# Side-chain replacements in a nanobody against PurS

The surface covered by the nanobody consists mainly of a helix and a neighboring β-strand of PurS, a bacterial subunit of phosphoribosylformylglycinamidine synthase. It combines acidic side chains, hydrophobic patches and backbone groups available for hydrogen bonding.

Target sequence: MARVVVDVMPKPEILDPQGQAVAKALPRLGFEGVTSVRQGKRFELEVDDAVDDATLAKIAETFLANPVIEDWVVRRVEP

Starting nanobody: QVQLQESGGGLVQAGGSLRLSCAASGTILSVGYTGWYRQAPGKERELVAGIKSDGSTDYADSVKGRFTISRDNAKNTVYLQMNSLKPEDTAVYYCAVLLGSSPSYKDAIPYWGQGTQVTVSS

This is the structural model for those sequences.
């Protein structure tokens, strides 16, 4: 078994309403100095050792991310 | 797991052409970002051309109009067609693939090929 992380973030040119809402709320809660917030998703996968990098990339591109509005990266976690 | 093999380098006269090939194991070239990089002696490795999974391409300013990146998914191969070669194009050319959608995404580490030498004589 191997551990894999897939990070998914909105593309830089795409508005992120959830991050914008967090950034707008922070001054009202008394937190200063945060000028922007971008929110994403992290997936943690346990995979059979036989699963190759091409398959992991395909899972990320076709199922975990919306490739029109999001970027993704796959990393294997070293033991 | 990802294995990349460059070919097509060599010695060519200025004004000539070469076509580089990058063959990959599996289908990684159809789902990741693939780029050609080059490194001249005493210089840093630089991105020359890249192709995304959707087929969109980008190029360094120094090669625009002269170099063309393309992909053949059936052959699992990415090409760099280099025309109007100049002595300053002399470098080792590397194929690289990311397990990611964009080279600008944080923490993306490319898989590199071994490199192929391109030498352009004046």
């Amino acid at each position: 078994m191997a551990r894999v992380v897939v990070d998914v973030m909105p593309k830089p040119e795409i508005l992120d309403p959830q991050g914008q809402a967090v950034a707008k709320a922070l001054p009202r809660l008394g937190f200063e100095g945060v000028t922007s917030v971008r929110q994403g998703k992290r997936f943690e996968l346990e995979v059979d050792d036989a699963v190759d990098d091409a398959t992991l990339a395909k899972i990320a591109e076709t199922f975990l991310a919306n490739p029109v509005i999001e970027d993704w990266v796959v990393r294997r976690v070293e033991p | 797991q990802v294995q990349l093999q460059e070919s097509g380098g060599g010695l060519v006269q200025a004004g000539g052409s070469l076509r580089l090939s990058c063959a990959a194991s599996g289908t990684i070239l159809s789902v990741g970002y693939t780029g050609w990089y080059r490194q001249a002696p005493g210089k840093e490795r630089e991105l020359v051309a890249g192709i995304k999974s959707d087929g969109s391409t980008d190029y360094a300013d120094s090669v625009k109009g002269r170099f063309t990146i393309s992909r053949d998914n059936a052959k699992n191969t990415v090409y760099l067609q280099m025309n109007s070669l100049k002595p300053e194009d002399t470098a080792v050319y590397y194929c690289a693939v990311l397990l990611g959608s964009s080279p600008s995404y944080k923490d993306a580490i490319p898989y590199w090929g071994q490199g192929t030498q391109v030498t352009v004589s004046s």

Numbering runs sequentially along each chain, without an antibody scheme. At the outset, the nanobody's CDR1 and CDR2 meet the target helix between D53 and E61, while CDR3 pairs its backbone with the target strand at W72 and V74.

All structures and effects of sequence changes described here are computational predictions, not measurements. Each variant is compared with the parent, the best design up to that point. Replacements are always in the nanobody.

## I28R

I28R, in CDR1, leaves predicted binding essentially unchanged. The isoleucine rests against target A54, whereas the arginine only grazes target D53 and the pose shifts. Some contacts form, including a hydrogen bond from nanobody S102 to target D71, and others break, including that from nanobody S53 to target E61. These changes may offset each other, and the parent is retained.

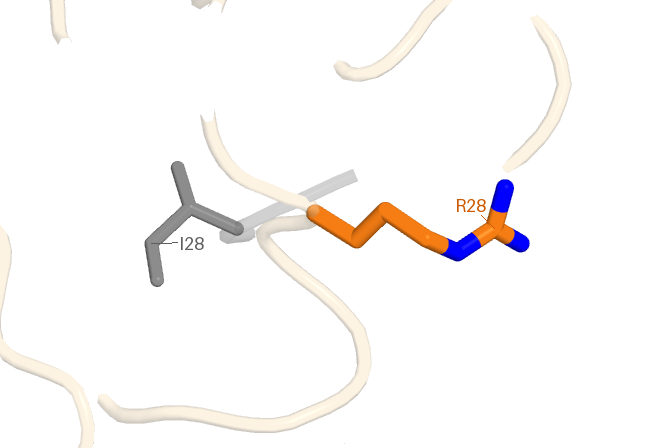
I28R with the old binder laid onto the new pose, old side chain gray and new orange; target residues, blue in the close-ups, are too distant to appear here. Dashes in these pictures mark polar contacts in a single prediction; the text counts only contacts that most of the models share.

## Y105T

With Y105T in CDR3, predicted affinity stays about level. The tyrosine spreads over target D7, M9, W72 and V73, while the smaller threonine reaches only D71. The broad aromatic contact thus appears dispensable in this parent, though the replacement is not adopted.

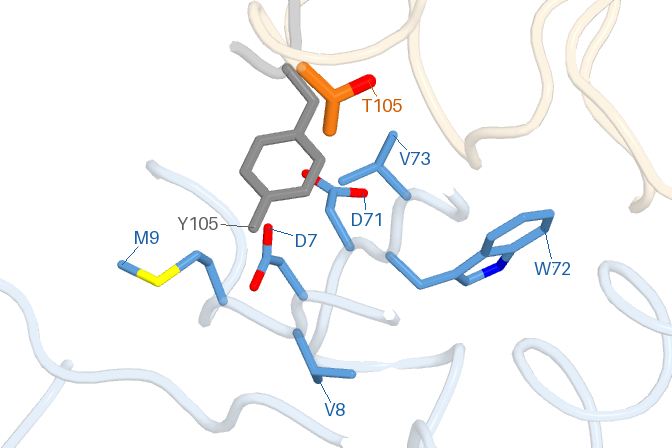
Y105T near target D7, M9, D71, W72 and V73.

## A108Y

The predicted effect of A108Y, also in CDR3, is neutral. Tyrosine turns a marginal contact with target V73 into a firmer one, but nanobody I28, V31 and S53 lose contacts with the target helix. The gain on the strand may be paid for there, and A108 stays.

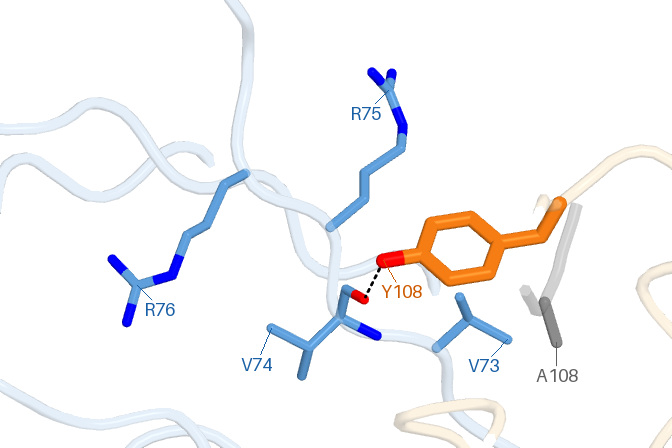
A108Y beside target V73, V74, R75 and R76.

## Y111E

Computed binding hardly moves with Y111E, at the end of CDR3. The tyrosine's hydrogen bond to target D53 disappears, the glutamate finds no stable partner, and nanobody V31 leaves target K58. This parent, which is kept, seems not to depend on that hydrogen bond.

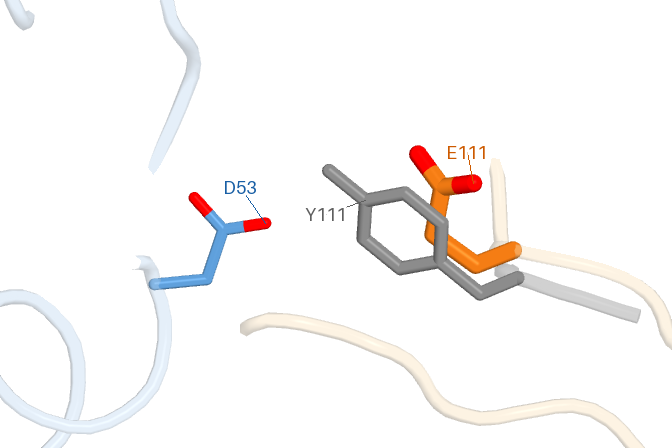
Y111E and target D53.

## S30F

S30F in CDR1 makes little difference to predicted affinity. The serine brushes target E61, and the phenylalanine makes no lasting contact. Nearby, nanobody V31 gains target W72 while I28 loses target A54. The ring apparently finds no surface to bury, and it is not carried forward.

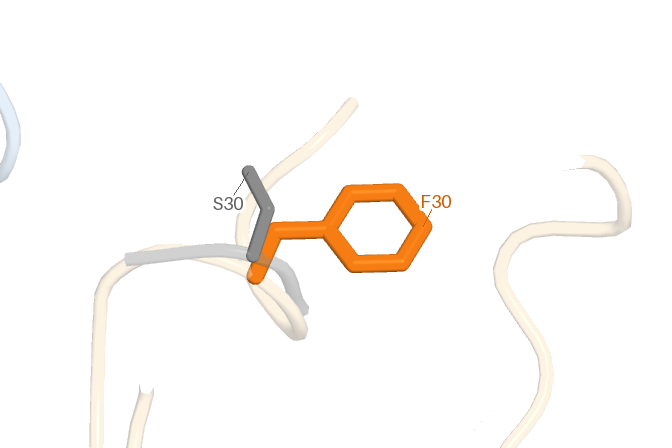
S30F, with no target residue close enough to be drawn.

## S102T

Predicted binding is unchanged by S102T in CDR3. Threonine sits more closely against target D71 than serine does, but an added methyl group probably has little to offer an acidic neighbor. The parent keeps its serine.

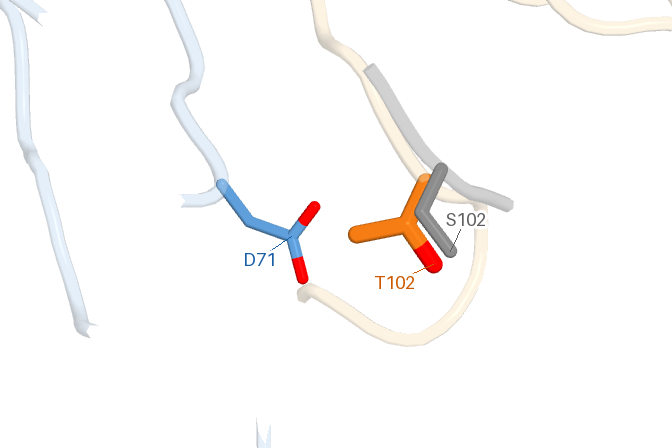
S102T next to target D71.

## S30L/S101R

S30L/S101R, spanning CDR1 and CDR3, lowers predicted affinity and is discarded. No reliable pose emerges. In the parent, S30 is peripheral, whereas S101 hydrogen-bonds to target D71 and to the backbone of target W72, and also lies against that tryptophan. Since position 30 tolerates phenylalanine, the long arginine is the likelier cause, although the replacements are not separated.

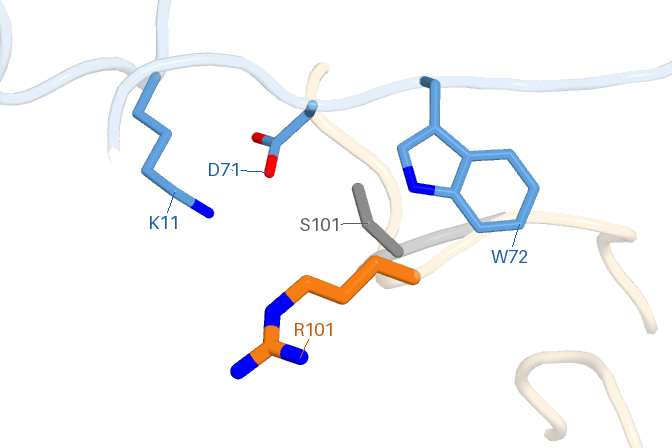
S101R near target K11, D71 and W72.

## Y105L

Y105L has no appreciable effect on computed binding. Leucine preserves the contacts with target W72 and V73 and exchanges D7 and M9 for D71. Together with the threonine variant, this suggests a permissive position, and Y105 remains.

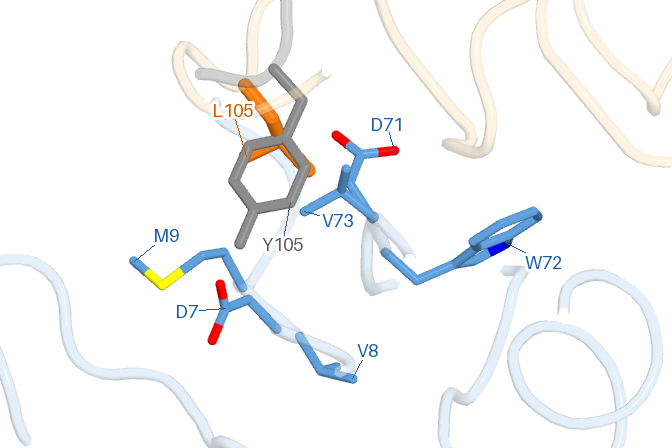
Y105L among target D7, M9, D71, W72 and V73.

## L99D

Computed binding goes down sharply with L99D in CDR3, and the variant is rejected. The leucine leans on target D53 while its backbone bonds to target V74; with aspartate, the complex cannot be placed with confidence. A carboxylate here would plausibly be repelled by D53 and be costly to bury beside the strand.

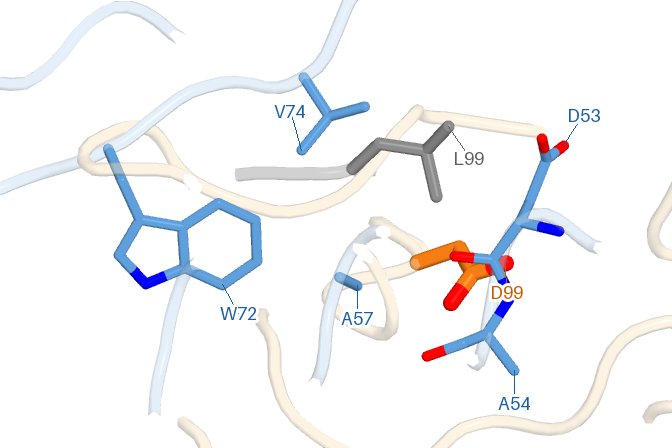
L99D laid onto the earlier design's pose, with target D53, A54, A57, W72 and V74.

## G100H/D107N

The CDR3 pair G100H/D107N has a strongly negative predicted effect and is set aside. In the parent, G100 lies lightly against target W72 and V73, and D107 just reaches target R75. The variant has no dependable pose to inspect. Histidine may crowd the paired backbones, or the lost charge may matter; this variant alone cannot distinguish them.

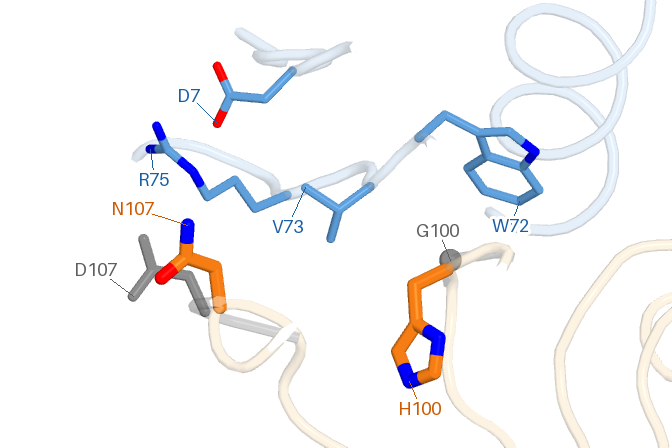
G100H/D107N with target D7, W72, V73 and R75.

## G100S/D107N

G100S/D107N leaves predicted affinity about where it was, so the parent stands. Serine adds a hydrogen bond to the backbone of target W72 and closer contact with V73, while the asparagine only skims target V73 and R75. Because D107N is common to both variants, histidine is implicated in the preceding loss.

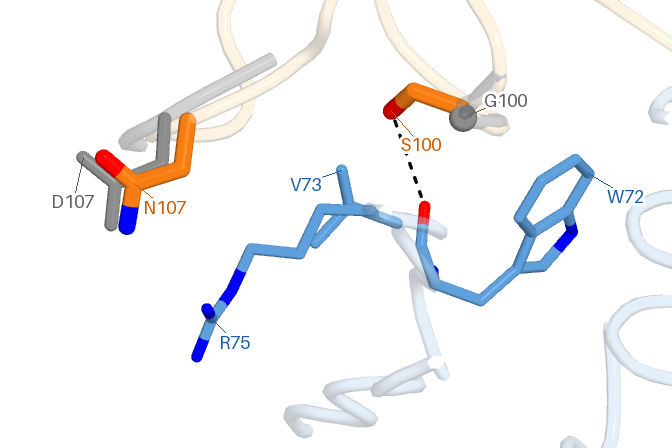
G100S/D107N with target W72, V73 and R75.

## S101E

Predicted binding is reduced by S101E, which is not kept. No trustworthy pose replaces the serine's close fit with target D71 and W72. Glutamate would bring like charge toward D71, but the variant carrying arginine also loses ground, so length and the missing hydroxyl offer a more general explanation.

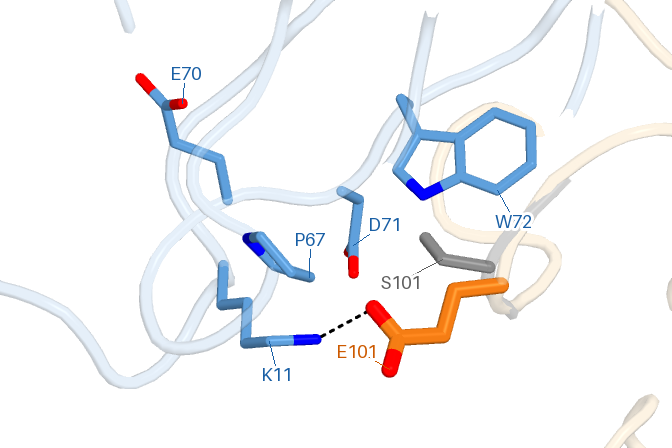
S101E near target K11, P67, E70, D71 and W72.

## V31Y/L99V

Predicted affinity is much higher with V31Y/L99V, which becomes the parent. In CDR1, tyrosine keeps the valine's contacts with target A57 and K58 and extends along the helix to E61. In CDR3, V99 retains the contact with target D53 and the backbone bond to V74, and now also nestles against V74. An aromatic ring can cover the aliphatic parts of helical side chains, and β-branched valine suits strand geometry. Either or both may account for the gain.

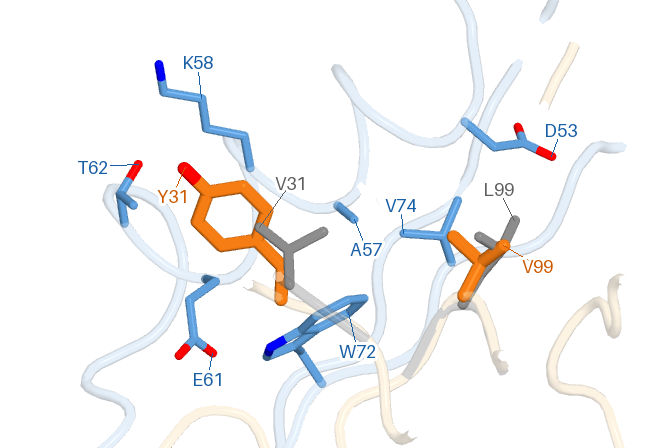
V31Y/L99V with target D53, A57, K58, E61, W72 and V74.

## G100S

On the new parent, G100S improves predicted binding and is carried forward. Where glycine makes only glancing contact, serine again bonds to the backbone of target W72 and meets V73, although nanobody Q1 loses contact with target D52. The earlier neutral result may reflect either an offsetting cost of D107N or the different parent.

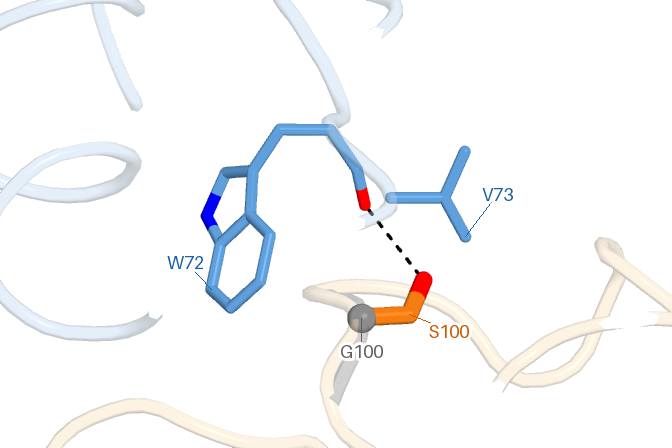
G100S beside target W72 and V73.

## S104R

Computed binding goes up with S104R in CDR3, and the arginine joins the parent. The serine has no persistent target contact. Arginine forms a salt bridge with target D71, hydrogen-bonds to the backbone of P10 and lies against P12. Its length and charge appear to recruit a patch beyond the serine's reach.

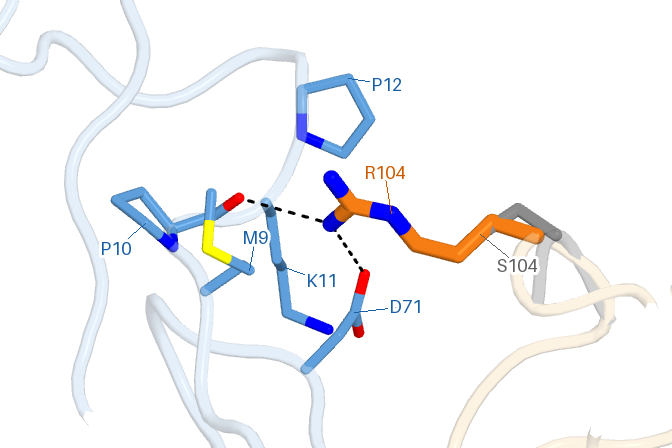
S104R with target M9, P10, K11, P12 and D71.

## S100L

S100L greatly reduces predicted binding and is dropped. Leucine cannot supply the serine's side-chain hydrogen bond to the backbone of target W72, and the pose becomes uncertain. Glycine also lacks that bond yet supports a complex, so bulk is the more probable problem, as with histidine.

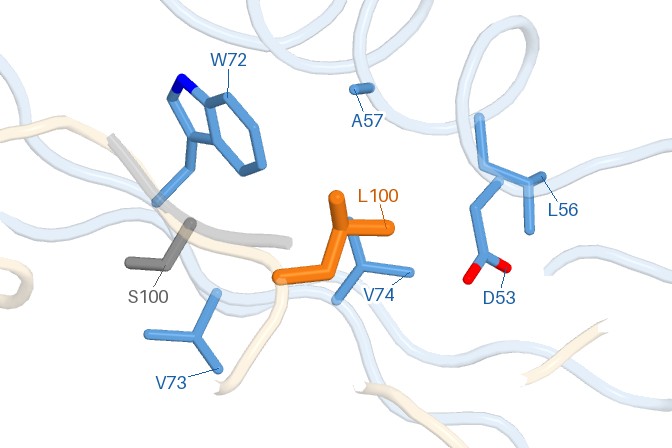
S100L near target D53, L56, A57, W72, V73 and V74.

## V99I/Y111D

Predicted affinity is far lower for V99I/Y111D, and neither replacement is kept. Isoleucine preserves the valine's contacts and adds target A57, but nanobody Y31 loses target E61. Aspartate replaces the tyrosine's hydrogen bond and packing with a negative charge close to target D53. Repulsion is plausible, yet glutamate at 111 is tolerated in the starting design, where it makes no steady contact. The larger residue at 99 may therefore share responsibility.

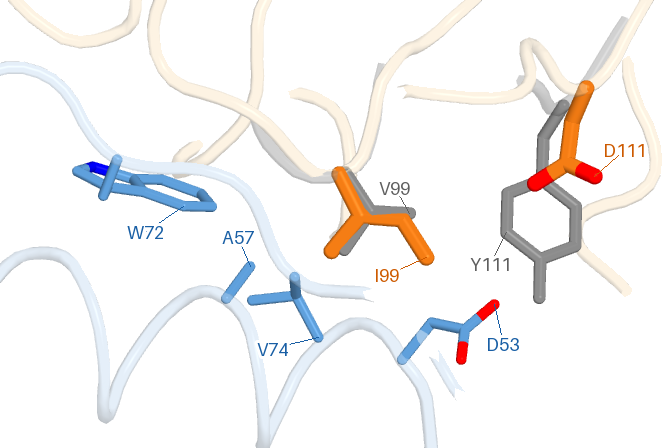
V99I/Y111D with target D53, A57, W72 and V74.

## Y31F/V99T

Y31F/V99T sends computed binding steeply down, leaving the parent in place. Phenylalanine keeps the helix contacts and adds target W72. Threonine keeps the backbone pairing and adds a hydrogen bond to the backbone of target V74, but gives up the valine's nonpolar contact with that residue. Nanobody R104 and Y105 also lose packing against target D71 and W72, respectively. A polar group at 99 may be unfavorable, but the contacts do not fully explain so large a loss, and neither replacement is isolated.

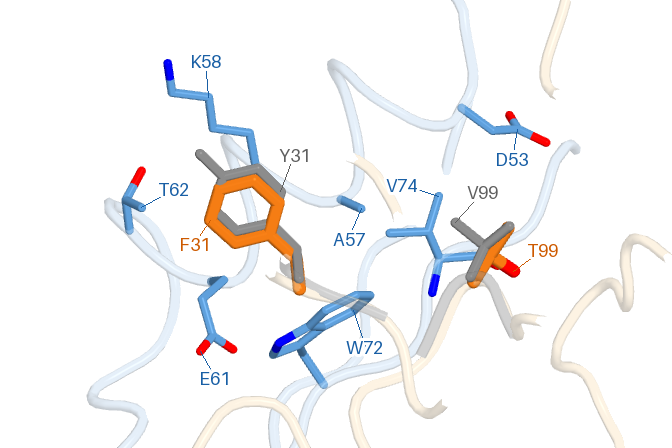
Y31F/V99T with target D53, A57, K58, E61, W72 and V74.

## S100M

The predicted effect of S100M is strongly negative, and serine is retained. The hydroxyl that bonds to the backbone of target W72 is removed, and no credible pose is found. Even a flexible long side chain seems unable to fit here, consistent with the histidine and leucine variants.

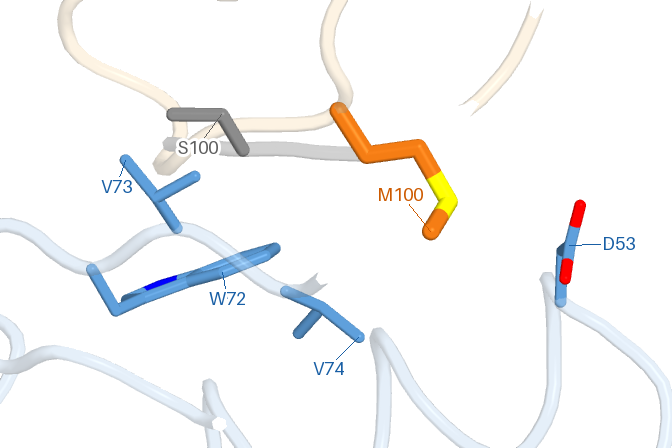
S100M near target D53, W72, V73 and V74.

## The resulting design

The best design is V31Y/L99V/G100S/S104R. Its modelled interface is confident, and its predicted affinity is much higher than that of the starting nanobody.

Final sequence: QVQLQESGGGLVQAGGSLRLSCAASGTILSYGYTGWYRQAPGKERELVAGIKSDGSTDYADSVKGRFTISRDNAKNTVYLQMNSLKPEDTAVYYCAVLVSSSPRYKDAIPYWGQGTQVTVSS

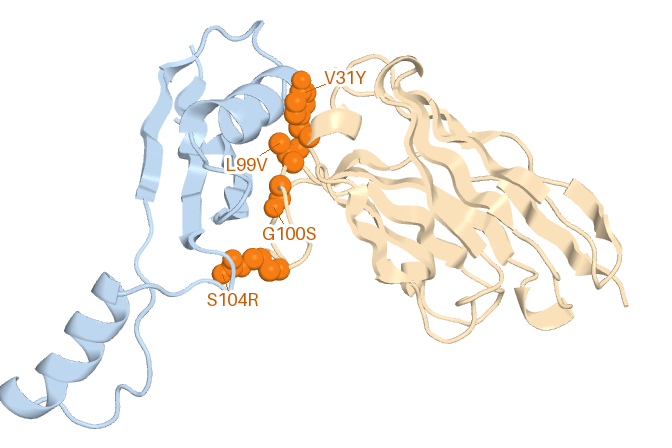
The final complex, with the target pale blue, the binder pale orange and the side chains that differ from the start as orange spheres.

## What the PurS surface asks of a binder

The predictions favor an interface built on backbone pairing between nanobody residues 99–101 and the target strand at W72 and V74. Position 99 is best served by a compact hydrophobic residue, with valine in the best design. Positions 100 and 101 favor serine, small enough to fit and able to hydrogen-bond to the target backbone.

Larger side chains belong on either side of this core. Tyrosine at 31, whose benefit is seen only together with V99, covers target A57, K58 and E61. Arginine at 104 reaches target D71 and the backbone of P10. The final model also has nanobody D107 in a salt bridge with target R75, and nanobody S53 and Y111 hydrogen-bonded to target E61 and D53, respectively, though none of these is shown to be essential. The single replacements tried at 28, 30, 102, 105 and 108 matter little in the starting design.

The predictions disfavor bulk at 100, long charged side chains at 101 and aspartate at 99. With less certainty, they also argue against threonine or isoleucine at 99 and a negative charge at 111 held close to target D53.